The target is a YqcC-like domain-containing protein from Armatimonadota.

Target sequence: MNKSEQLRQAFENIVNEMKTCGAWDAPAPAPEAYENMGAFGMKTMALEQWLKYVFVPAVQECVDGKRPWPPTSSVGAHAIREFDGANDRAELVSRLCEFDHLFRG

Starting nanobody, numbered sequentially along the chain: EVQLQASGGGFVQPGGSLRLSCAASGYTSSTYDVGWFRQAPGKEREFVSAIFTRPGTTTYYADSVKGRFTISRDNSKNTVYLQMNSLRAEDTATYYCAPVYLFGFDPNLSDLDYWGQGTQVTVSS

Computed backbone of the complex, before any changes:
């Protein structure tokens, strides 16, 4: 499987796991939450909100060739810290780490 | 892979203004979100401003430049501008523009191909 196919598959696995574990039920942030949201949305929203409403659309644009892929990804590393102790998020963290591993780093 | 090229630097007196430009060097068919960064000698590179193209254009500014700098995009020229007003000696630095990403950017990234060449801004006291 080439890198582009691996990235698409890892992205799909993240979305599927978000639906399975309940992270996909995150409510949309208020419009103000996108202002100065910080890395991973940490200043203004929950990580589940950032994943669904910022990360997923951004990755979809990359998959569609509308935007370039970033040179690195650390979403998994952040998710490990943010979801520490949240057993119902463990598989989601794993999928995010697998995604990160496809990037140079 | 794309590089963005910053231009428009120069020498200016305190209180003066400059406008920097950021454009793709070479061919590109992709749309980019753009960030401005600066690095003074002996200091780490720091974030200055960014513009994201999403429903509703979104701009961000470092606290040190908020109210003095304005980032904008001219879609007809595929160029991003940084208008710098009320310049101070502390604004002296090499300014870089680079693609930014909502999920995968680290401003401490040392990959030289990522940053391209900068443009020097010198605010003489």
């Amino acid at each position: 499987m080439n890198k582009s196919e691996q990235l698409r598959q890892a992205f799909e696995n993240i979305v599927n796991e978000m639906k399975t574990c309940g992270a996909w039920d995150a409510p949309a942030p208020a419009p103000e939450a996108y202002e100065n949201m910080g890395a991973f949305g940490m200043k203004t929203m929950a990580l589940e909100q950032w994943l669904k409403y910022v990360f997923v659309p951004a990755v979809q644009e990359c998959v569609d060739g509308k935007r370039p892929w970033p040179p690195t990804s650390s979403v998994g590393a952040h998710a490990i810290r943010e979801f520490d102790g949240a057993n119902d998020r463990a598989e989601l963290v794993s999928r995010l780490c697998e995604f990160d591993h496809l990037f140079r780093g | 892979e794309v590089q963005l090229q910053a231009s428009g630097g120069g020498f200016v007196q305190p209180g003066g203004s400059l406008r920097l430009s950021c454009a793709a060097s070479g061919y590109t068919s992709s749309t980019y979100d753009v960030g401005w960064f600066r690095q003074a000698p002996g200091k780490e590179r720091e974030f200055v401003s960014a513009i994201f193209t999403r429903p509703g254009t979104t701009t961000y500014y470092a606290d040190s430049v908020k109210g003095r700098f304005t980032i904008s995009r001219d879609n007809s020229k595929n160029t991003v501008y940084l208008q710098m007003n009320s310049l101070r000696a502390e604004d002296t630095a090499t300014y870089y523009c680079a693609p930014v990403y909502l999920f995968g950017f680290d401003p401490n990234l040392s990959d030289l191909d990522y940053w391209g060449q900068g443009t020097q801004v010198t605010v003489s006291s």

All structures and binding effects here are computed predictions, not measurements.

In round 1, binder Thr31 grazes target Lys66, Arg67 and Pro68, while binder Tyr101 lies along target Pro68 to Pro71. Could T31S+Y101F cost the binder some of its grip?

Prediction: Yes, the modelled grip loosens, and no reliable pose emerges. The lost tyrosine hydroxyl may matter, but neither substitution is isolated. The starting design remains the current lead.

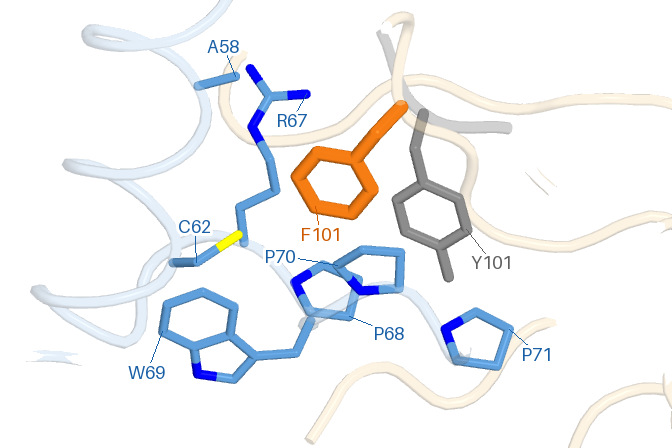
Y101F beside target Pro68 to Pro71, with the old side chain gray, the new one orange and target residues blue. These views use one predicted model apiece and draw its polar contacts as dashes; a bond that most other predictions lack is treated as absent in the text.

Binder Tyr32 brushes target Arg67, Gly104 hydrogen-bonds through its backbone to target Thr72, and binder Phe103 sits among target Trp50, Phe55, Ala58, Val59, Pro70 and Phe99. What is the binding outcome of Y32I+F103Y+G104F?

Prediction: A large computed reduction, with no dependable pose. One possible cause is a hydroxyl entering that hydrophobic pocket.

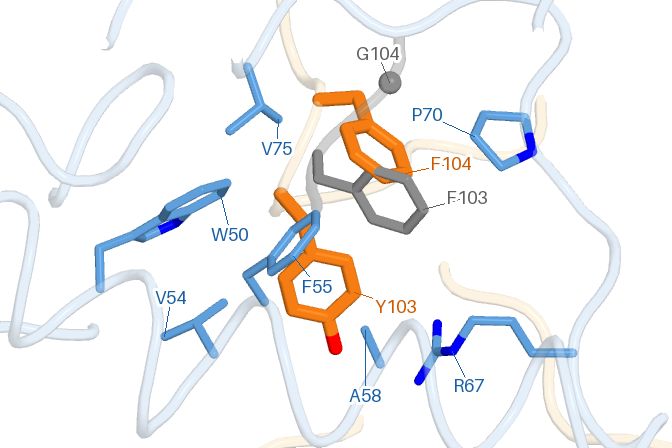
F103Y+G104F near target Trp50, Phe55 and Pro70.

Binder Ser30 skims target Gly65, Lys66 and Pro68, and binder Phe105 has no stable partner. Does S30E+F105S raise, lower or preserve binding?

Prediction: It raises predicted binding, and both substitutions carry forward. Glu30 rests against target Lys66 and Pro68, Ser105 hydrogen-bonds to target Thr72, Ser73 and Ser74, and binder Pro107 reaches target Ala39. A small polar residue plausibly suits this hydroxyl-rich loop, while glutamate may complement the lysine's charge.

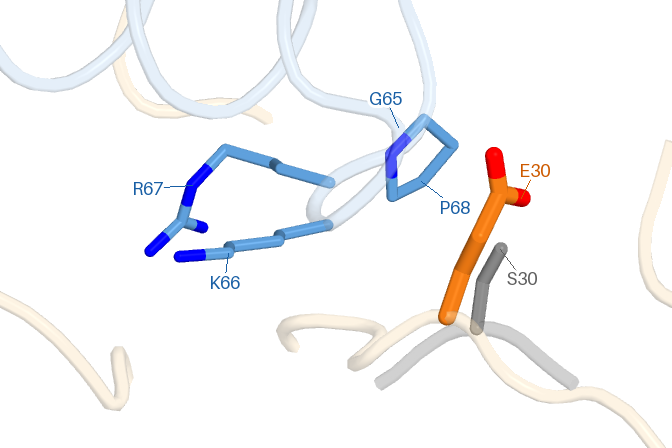
S30E beside target Lys66 and Pro68.

Binder Asp33 forms a salt bridge with target Arg67, Pro55 meets target Tyr34, and Tyr101 covers target Trp69 to Pro71. Is D33L+P55F+Y101T expected to increase affinity?

Prediction: No; a large decrease is expected, and the binder's placement becomes uncertain. Leucine cannot keep the salt bridge, which may contribute.

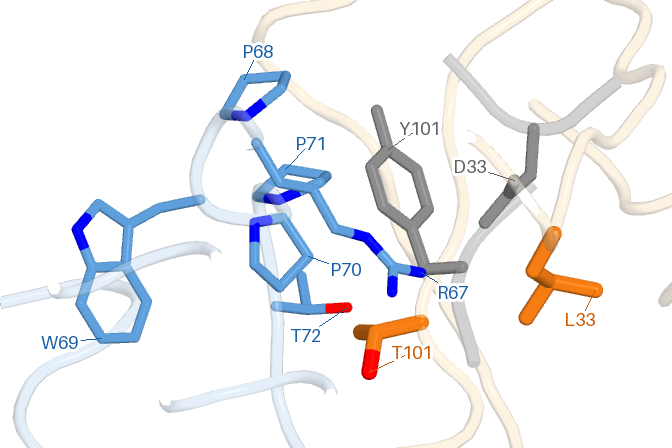
D33L+Y101T near target Arg67, Pro70 and Pro71.

With binder Asp33 still paired to target Arg67 and Tyr101 on target Trp69 to Pro71, would D33E+Y101F bind less well than the current lead?

Prediction: Yes, much less well in the model, with no trustworthy pose. Glutamate keeps the charge but may be too long, and Y101F has now appeared in two weakened variants.

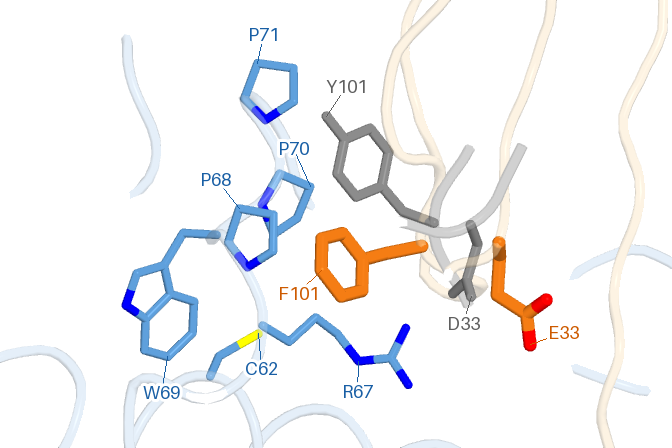
D33E+Y101F near target Arg67, Trp69 and Pro70.

Binder Thr58 grazes target Tyr34, and Ser105 hydrogen-bonds to target Thr72 through Ser74. Is T58V+S105F predicted to strengthen or weaken binding?

Prediction: It is predicted to weaken it. Val58 settles against target Tyr34, but Phe105 only skims target Gly38 to Phe40. Losing serine's hydrogen bonds probably outweighs the added packing.

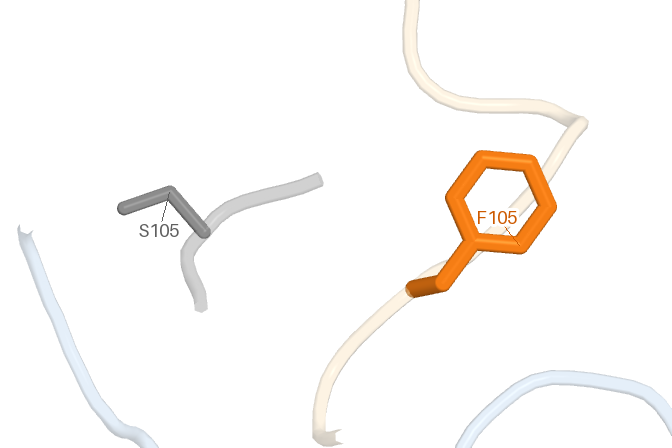
S105F, with the old binder laid onto the new pose and no target residue close enough to draw.

Binder Gly104 shares a backbone hydrogen bond with target Ser74, and Ser105 bonds to the same target loop. Could G104S+S105H loosen the binder's grip?

Prediction: Yes, the computed grip loosens. Ser104 touches target Pro70 and bonds to target Thr72, but His105 finds no lasting partner. Histidine may be too bulky to take serine's place.

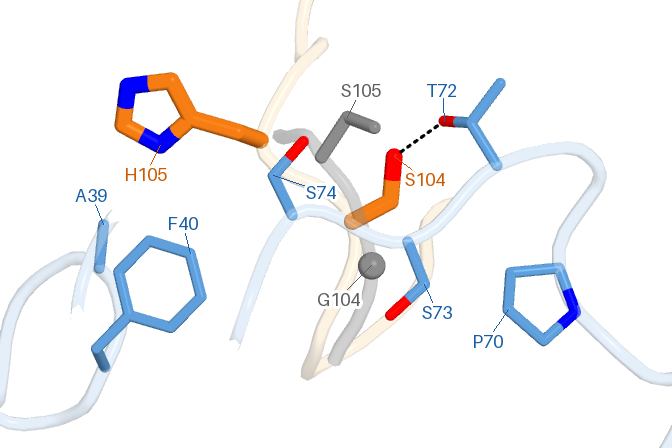
G104S+S105H near target Pro70, Thr72 and Ser74.

Binder Phe103 fills the target's hydrophobic pocket, Ser105 holds its Thr72 loop, and Pro107 touches its Ala39. What is the binding outcome of F103G+S105Y+P107R?

Prediction: A large modelled reduction, without a credible pose. Emptying the pocket is a likely cause, though both larger replacements could also interfere.

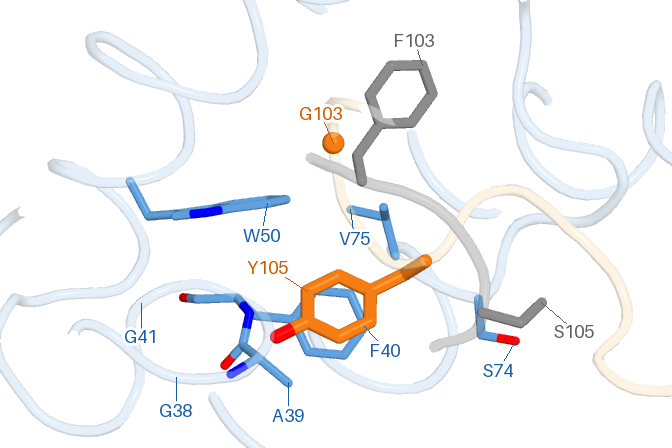
F103G+S105Y laid onto the earlier design's pose, near target Phe40, Trp50 and Ser74.

Binder Thr58 lightly touches target Tyr34, and Gly104 bonds to the backbone of target Ser74. Consider T58A+G104R. Does it raise, lower or preserve binding?

Prediction: It raises computed binding and becomes the current lead. Ala58 nestles against target Tyr34 and Met37, binder Arg104 hydrogen-bonds to target Thr72, and binder Thr59 gains a backbone bond to target Tyr34. The smaller alanine may let CDR2 approach more closely, although binder Phe103 loses some pocket contacts.

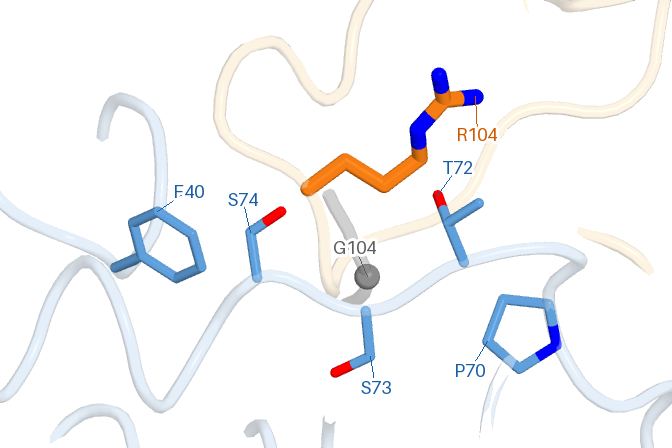
G104R near target Thr72, Ser73 and Ser74.

Binder Pro107 rests on target Ala39, while Asp111 just reaches target Pro71. Is P107E+D111Y expected to increase affinity?

Prediction: No; a large decrease is expected. Tyr111 lies against target Pro71 and bonds to target Thr72, but Glu107 has no stable contact. The contacts hardly explain so large a drop; perhaps proline helps shape CDR3.

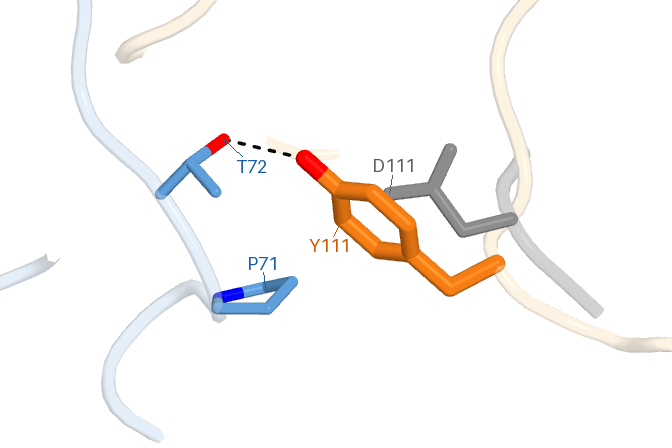
D111Y beside target Pro71 and Thr72.

Binder Glu30 meets target Lys66 and Pro68, binder Phe103 occupies the pocket, and Ser105 now only brushes target Ala39, Phe40 and Ser74. Would E30N+F103N+S105P bind less well than the current lead?

Prediction: Yes, predicted binding is far poorer, and the pose is unresolved. Asparagine probably suits the nonpolar pocket badly, and proline may distort the binder's loop.

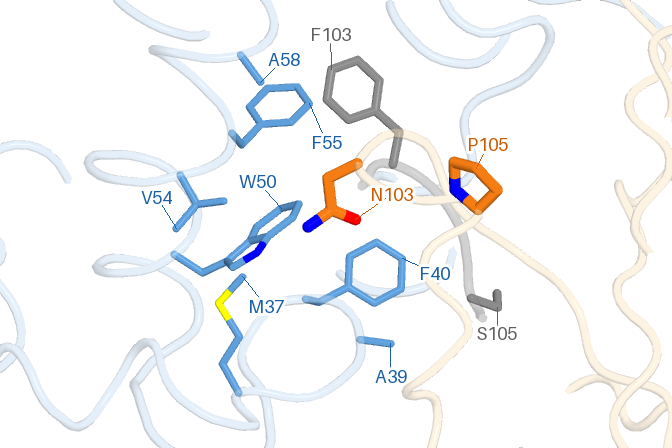
F103N+S105P near target Phe40, Trp50 and Phe55.

Binder Thr31 makes a backbone bond with target Lys66, Thr59 does so with target Tyr34 and Asn36, and Tyr101 rests on target Pro70 and Pro71. Is T31I+T59M+Y101N predicted to strengthen or weaken binding?

Prediction: It is predicted to strengthen it greatly, and all three substitutions carry forward. Ile31 keeps its backbone bond and adds packing against target Glu61, Lys66 and Arg67. Met59 extends the backbone pairing to target Met37 and leans on target Glu35. Asn101 still touches target Pro70 and hydrogen-bonds to the backbone and side chain of target Thr72. The hydrophobic side chains may cover the carbon stems of charged residues while the amide satisfies a polar site, but their contributions cannot be separated.

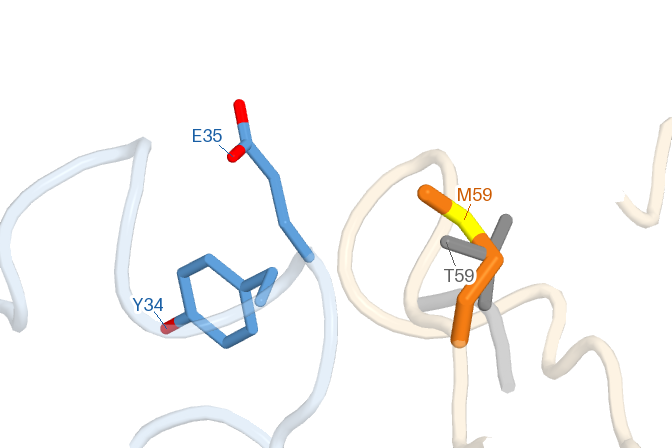
T59M beside target Tyr34 and Glu35.

Binder Glu30 lies against target Pro68, and Thr53 grazes target Arg67. Could E30S+T53V cost the binder some grip?

Prediction: Yes, the modelled grip loosens. Ser30 only skims target Lys66 and Pro68, Val53 remains marginal, and binder Met59 loses backbone bonds to target Tyr34 and Met37. Glutamate's reach or charge may help seat the binder.

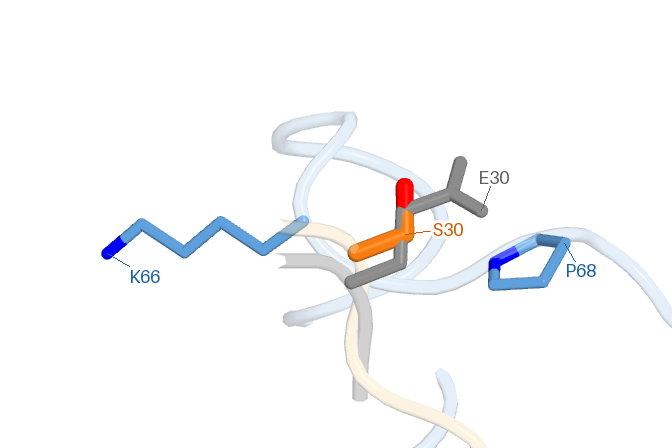
E30S beside target Lys66 and Pro68.

Binder Ser29 has no regular partner, whereas binder Phe103 fills the pocket and bonds through its backbone to target Ser74. What is the binding outcome of S29D+F103Y?

Prediction: A large computed reduction, with no convincing pose. As in round 2, burying a hydroxyl is the suspected cost, though the new charge could contribute.

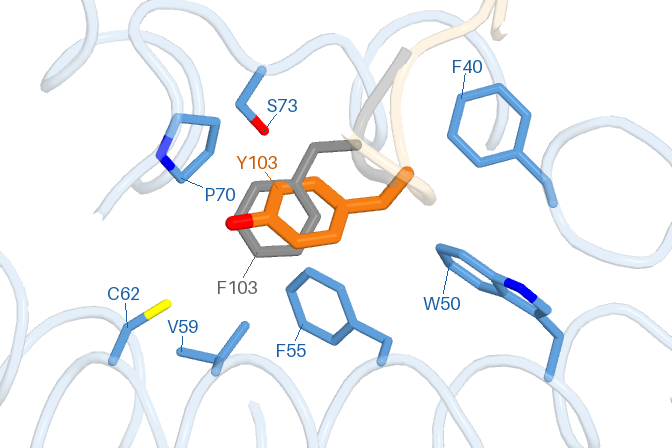
F103Y among target Trp50, Phe55, Val59 and Pro70.

Binder Arg54 touches target Pro57 and forms a salt bridge with target Glu61, Met59 follows target Tyr34 to Met37, and Asn101 bonds to target Thr72. Does R54T+M59T+N101Y raise, lower or preserve binding?

Prediction: It lowers predicted binding. Binder Thr54 makes only glancing contacts, Thr59 gives up target Glu35 and Met37, and Tyr101 returns to target Pro70 and Pro71 without hydrogen bonds. The lost polar interactions probably explain the decline.

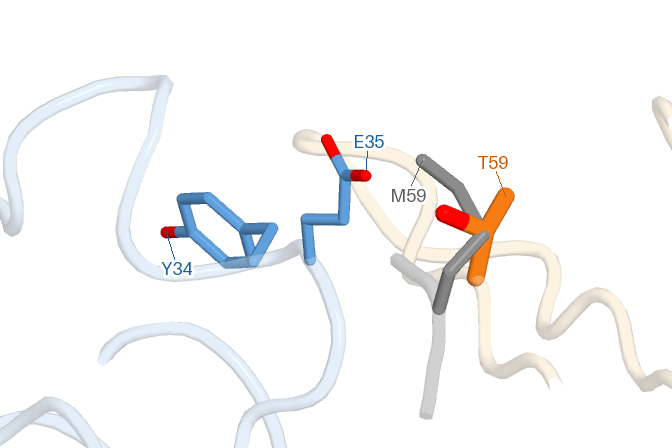
M59T beside target Tyr34 and Glu35.

Binder Ile31 presses against target Glu61, Lys66 and Arg67, and binder Phe103 reaches pocket residues including target Val59, Phe99 and the target's own Phe103. Is I31V+F103L expected to increase affinity?

Prediction: No; a decrease is expected. Binder Val31 keeps only its backbone bond, and Leu103 stays in the pocket but loses those three partners. Both replacements are hydrophobic, which suggests that size also matters.

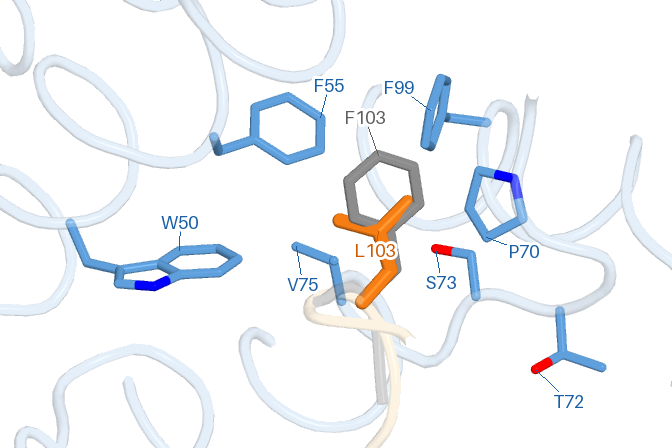
F103L among target Phe55, Pro70, Val75 and Phe99.

Binder Ile31 again starts against target Glu61, Lys66 and Arg67, with Asn101 bonded to target Thr72. Would I31V+N101D bind less well than the current lead?

Prediction: Yes, far less well in the model, with no reliable placement. Val31 allows a pose in round 16, so suspicion falls on aspartate, which adds a charge and lacks asparagine's side-chain hydrogen-bond donor.

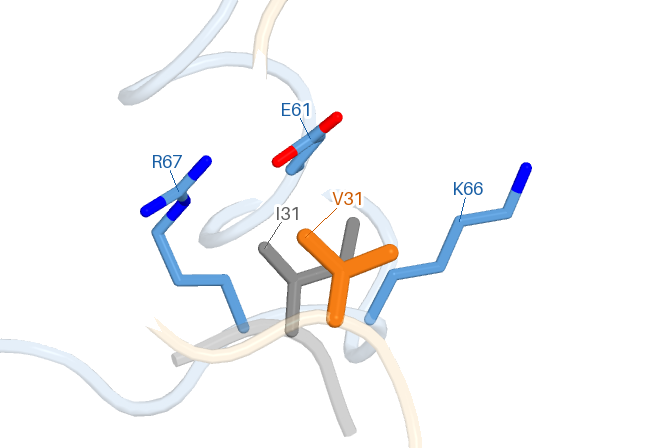
I31V beside target Glu61, Lys66 and Arg67.

Binder Met59 runs along target Tyr34 to Met37, and Leu102 sits on target Trp50 and Val54. Is M59N+L102F predicted to strengthen or weaken binding?

Prediction: It is predicted to weaken it sharply, leaving no clear pose. Phenylalanine may crowd leucine's site, and asparagine may sacrifice methionine's packing.

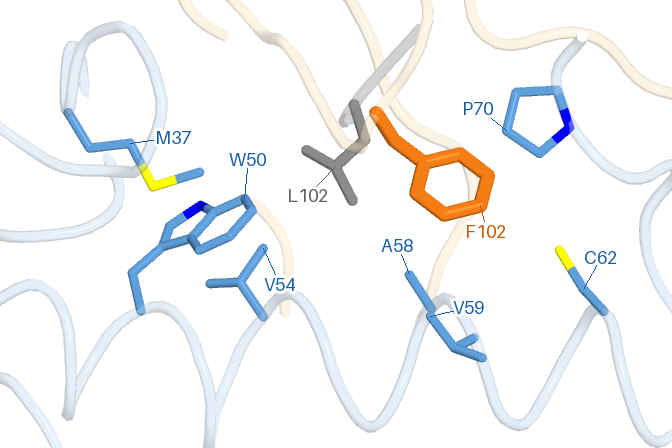
L102F near target Trp50, Val54 and Ala58.

The best design comes from round 12 and carries S30E+T31I+T58A+T59M+Y101N+G104R+F105S. It has a confidently modelled interface and is predicted to bind far better than the start.

Final sequence: EVQLQASGGGFVQPGGSLRLSCAASGYTSEIYDVGWFRQAPGKEREFVSAIFTRPGTAMYYADSVKGRFTISRDNSKNTVYLQMNSLRAEDTATYYCAPVNLFRSDPNLSDLDYWGQGTQVTVSS

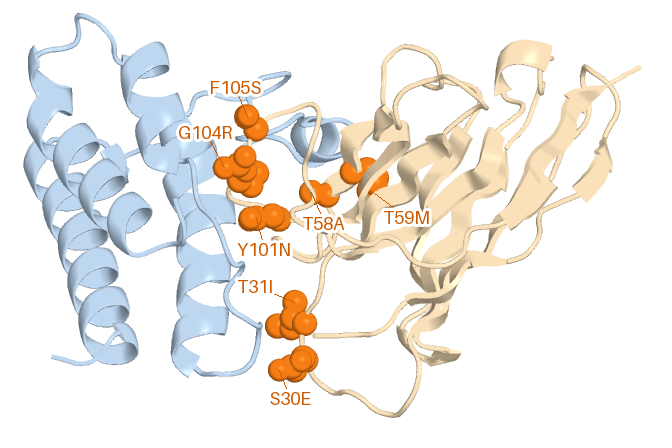
The final complex, with the target pale blue, the binder pale orange and side chains that differ from the start as orange spheres.

The predictions favor a hydrophobic anchor surrounded by polar contacts, although no round isolates a single substitution. The anchor is binder Phe103 in the pocket lined by target Phe55, Val59, Pro70 and Phe99, with Leu102 on target Trp50 and Val54. Nearby, they favor a neutral amide at binder position 101 for target Thr72, a small serine at 105 and proline at 107.

In and around CDR1 and CDR2, they favor binder Asp33 and Arg54 for salt bridges to target Arg67 and Glu61, Glu30 and Ile31 against target Lys66 to Pro68, and a small Ala58 with a longer Met59 along target Tyr34 to Met37. They argue against shrinking binder Phe103 or making it polar, placing an acid at 101 or an aromatic ring at 102 or 105, and disturbing either of those salt bridges.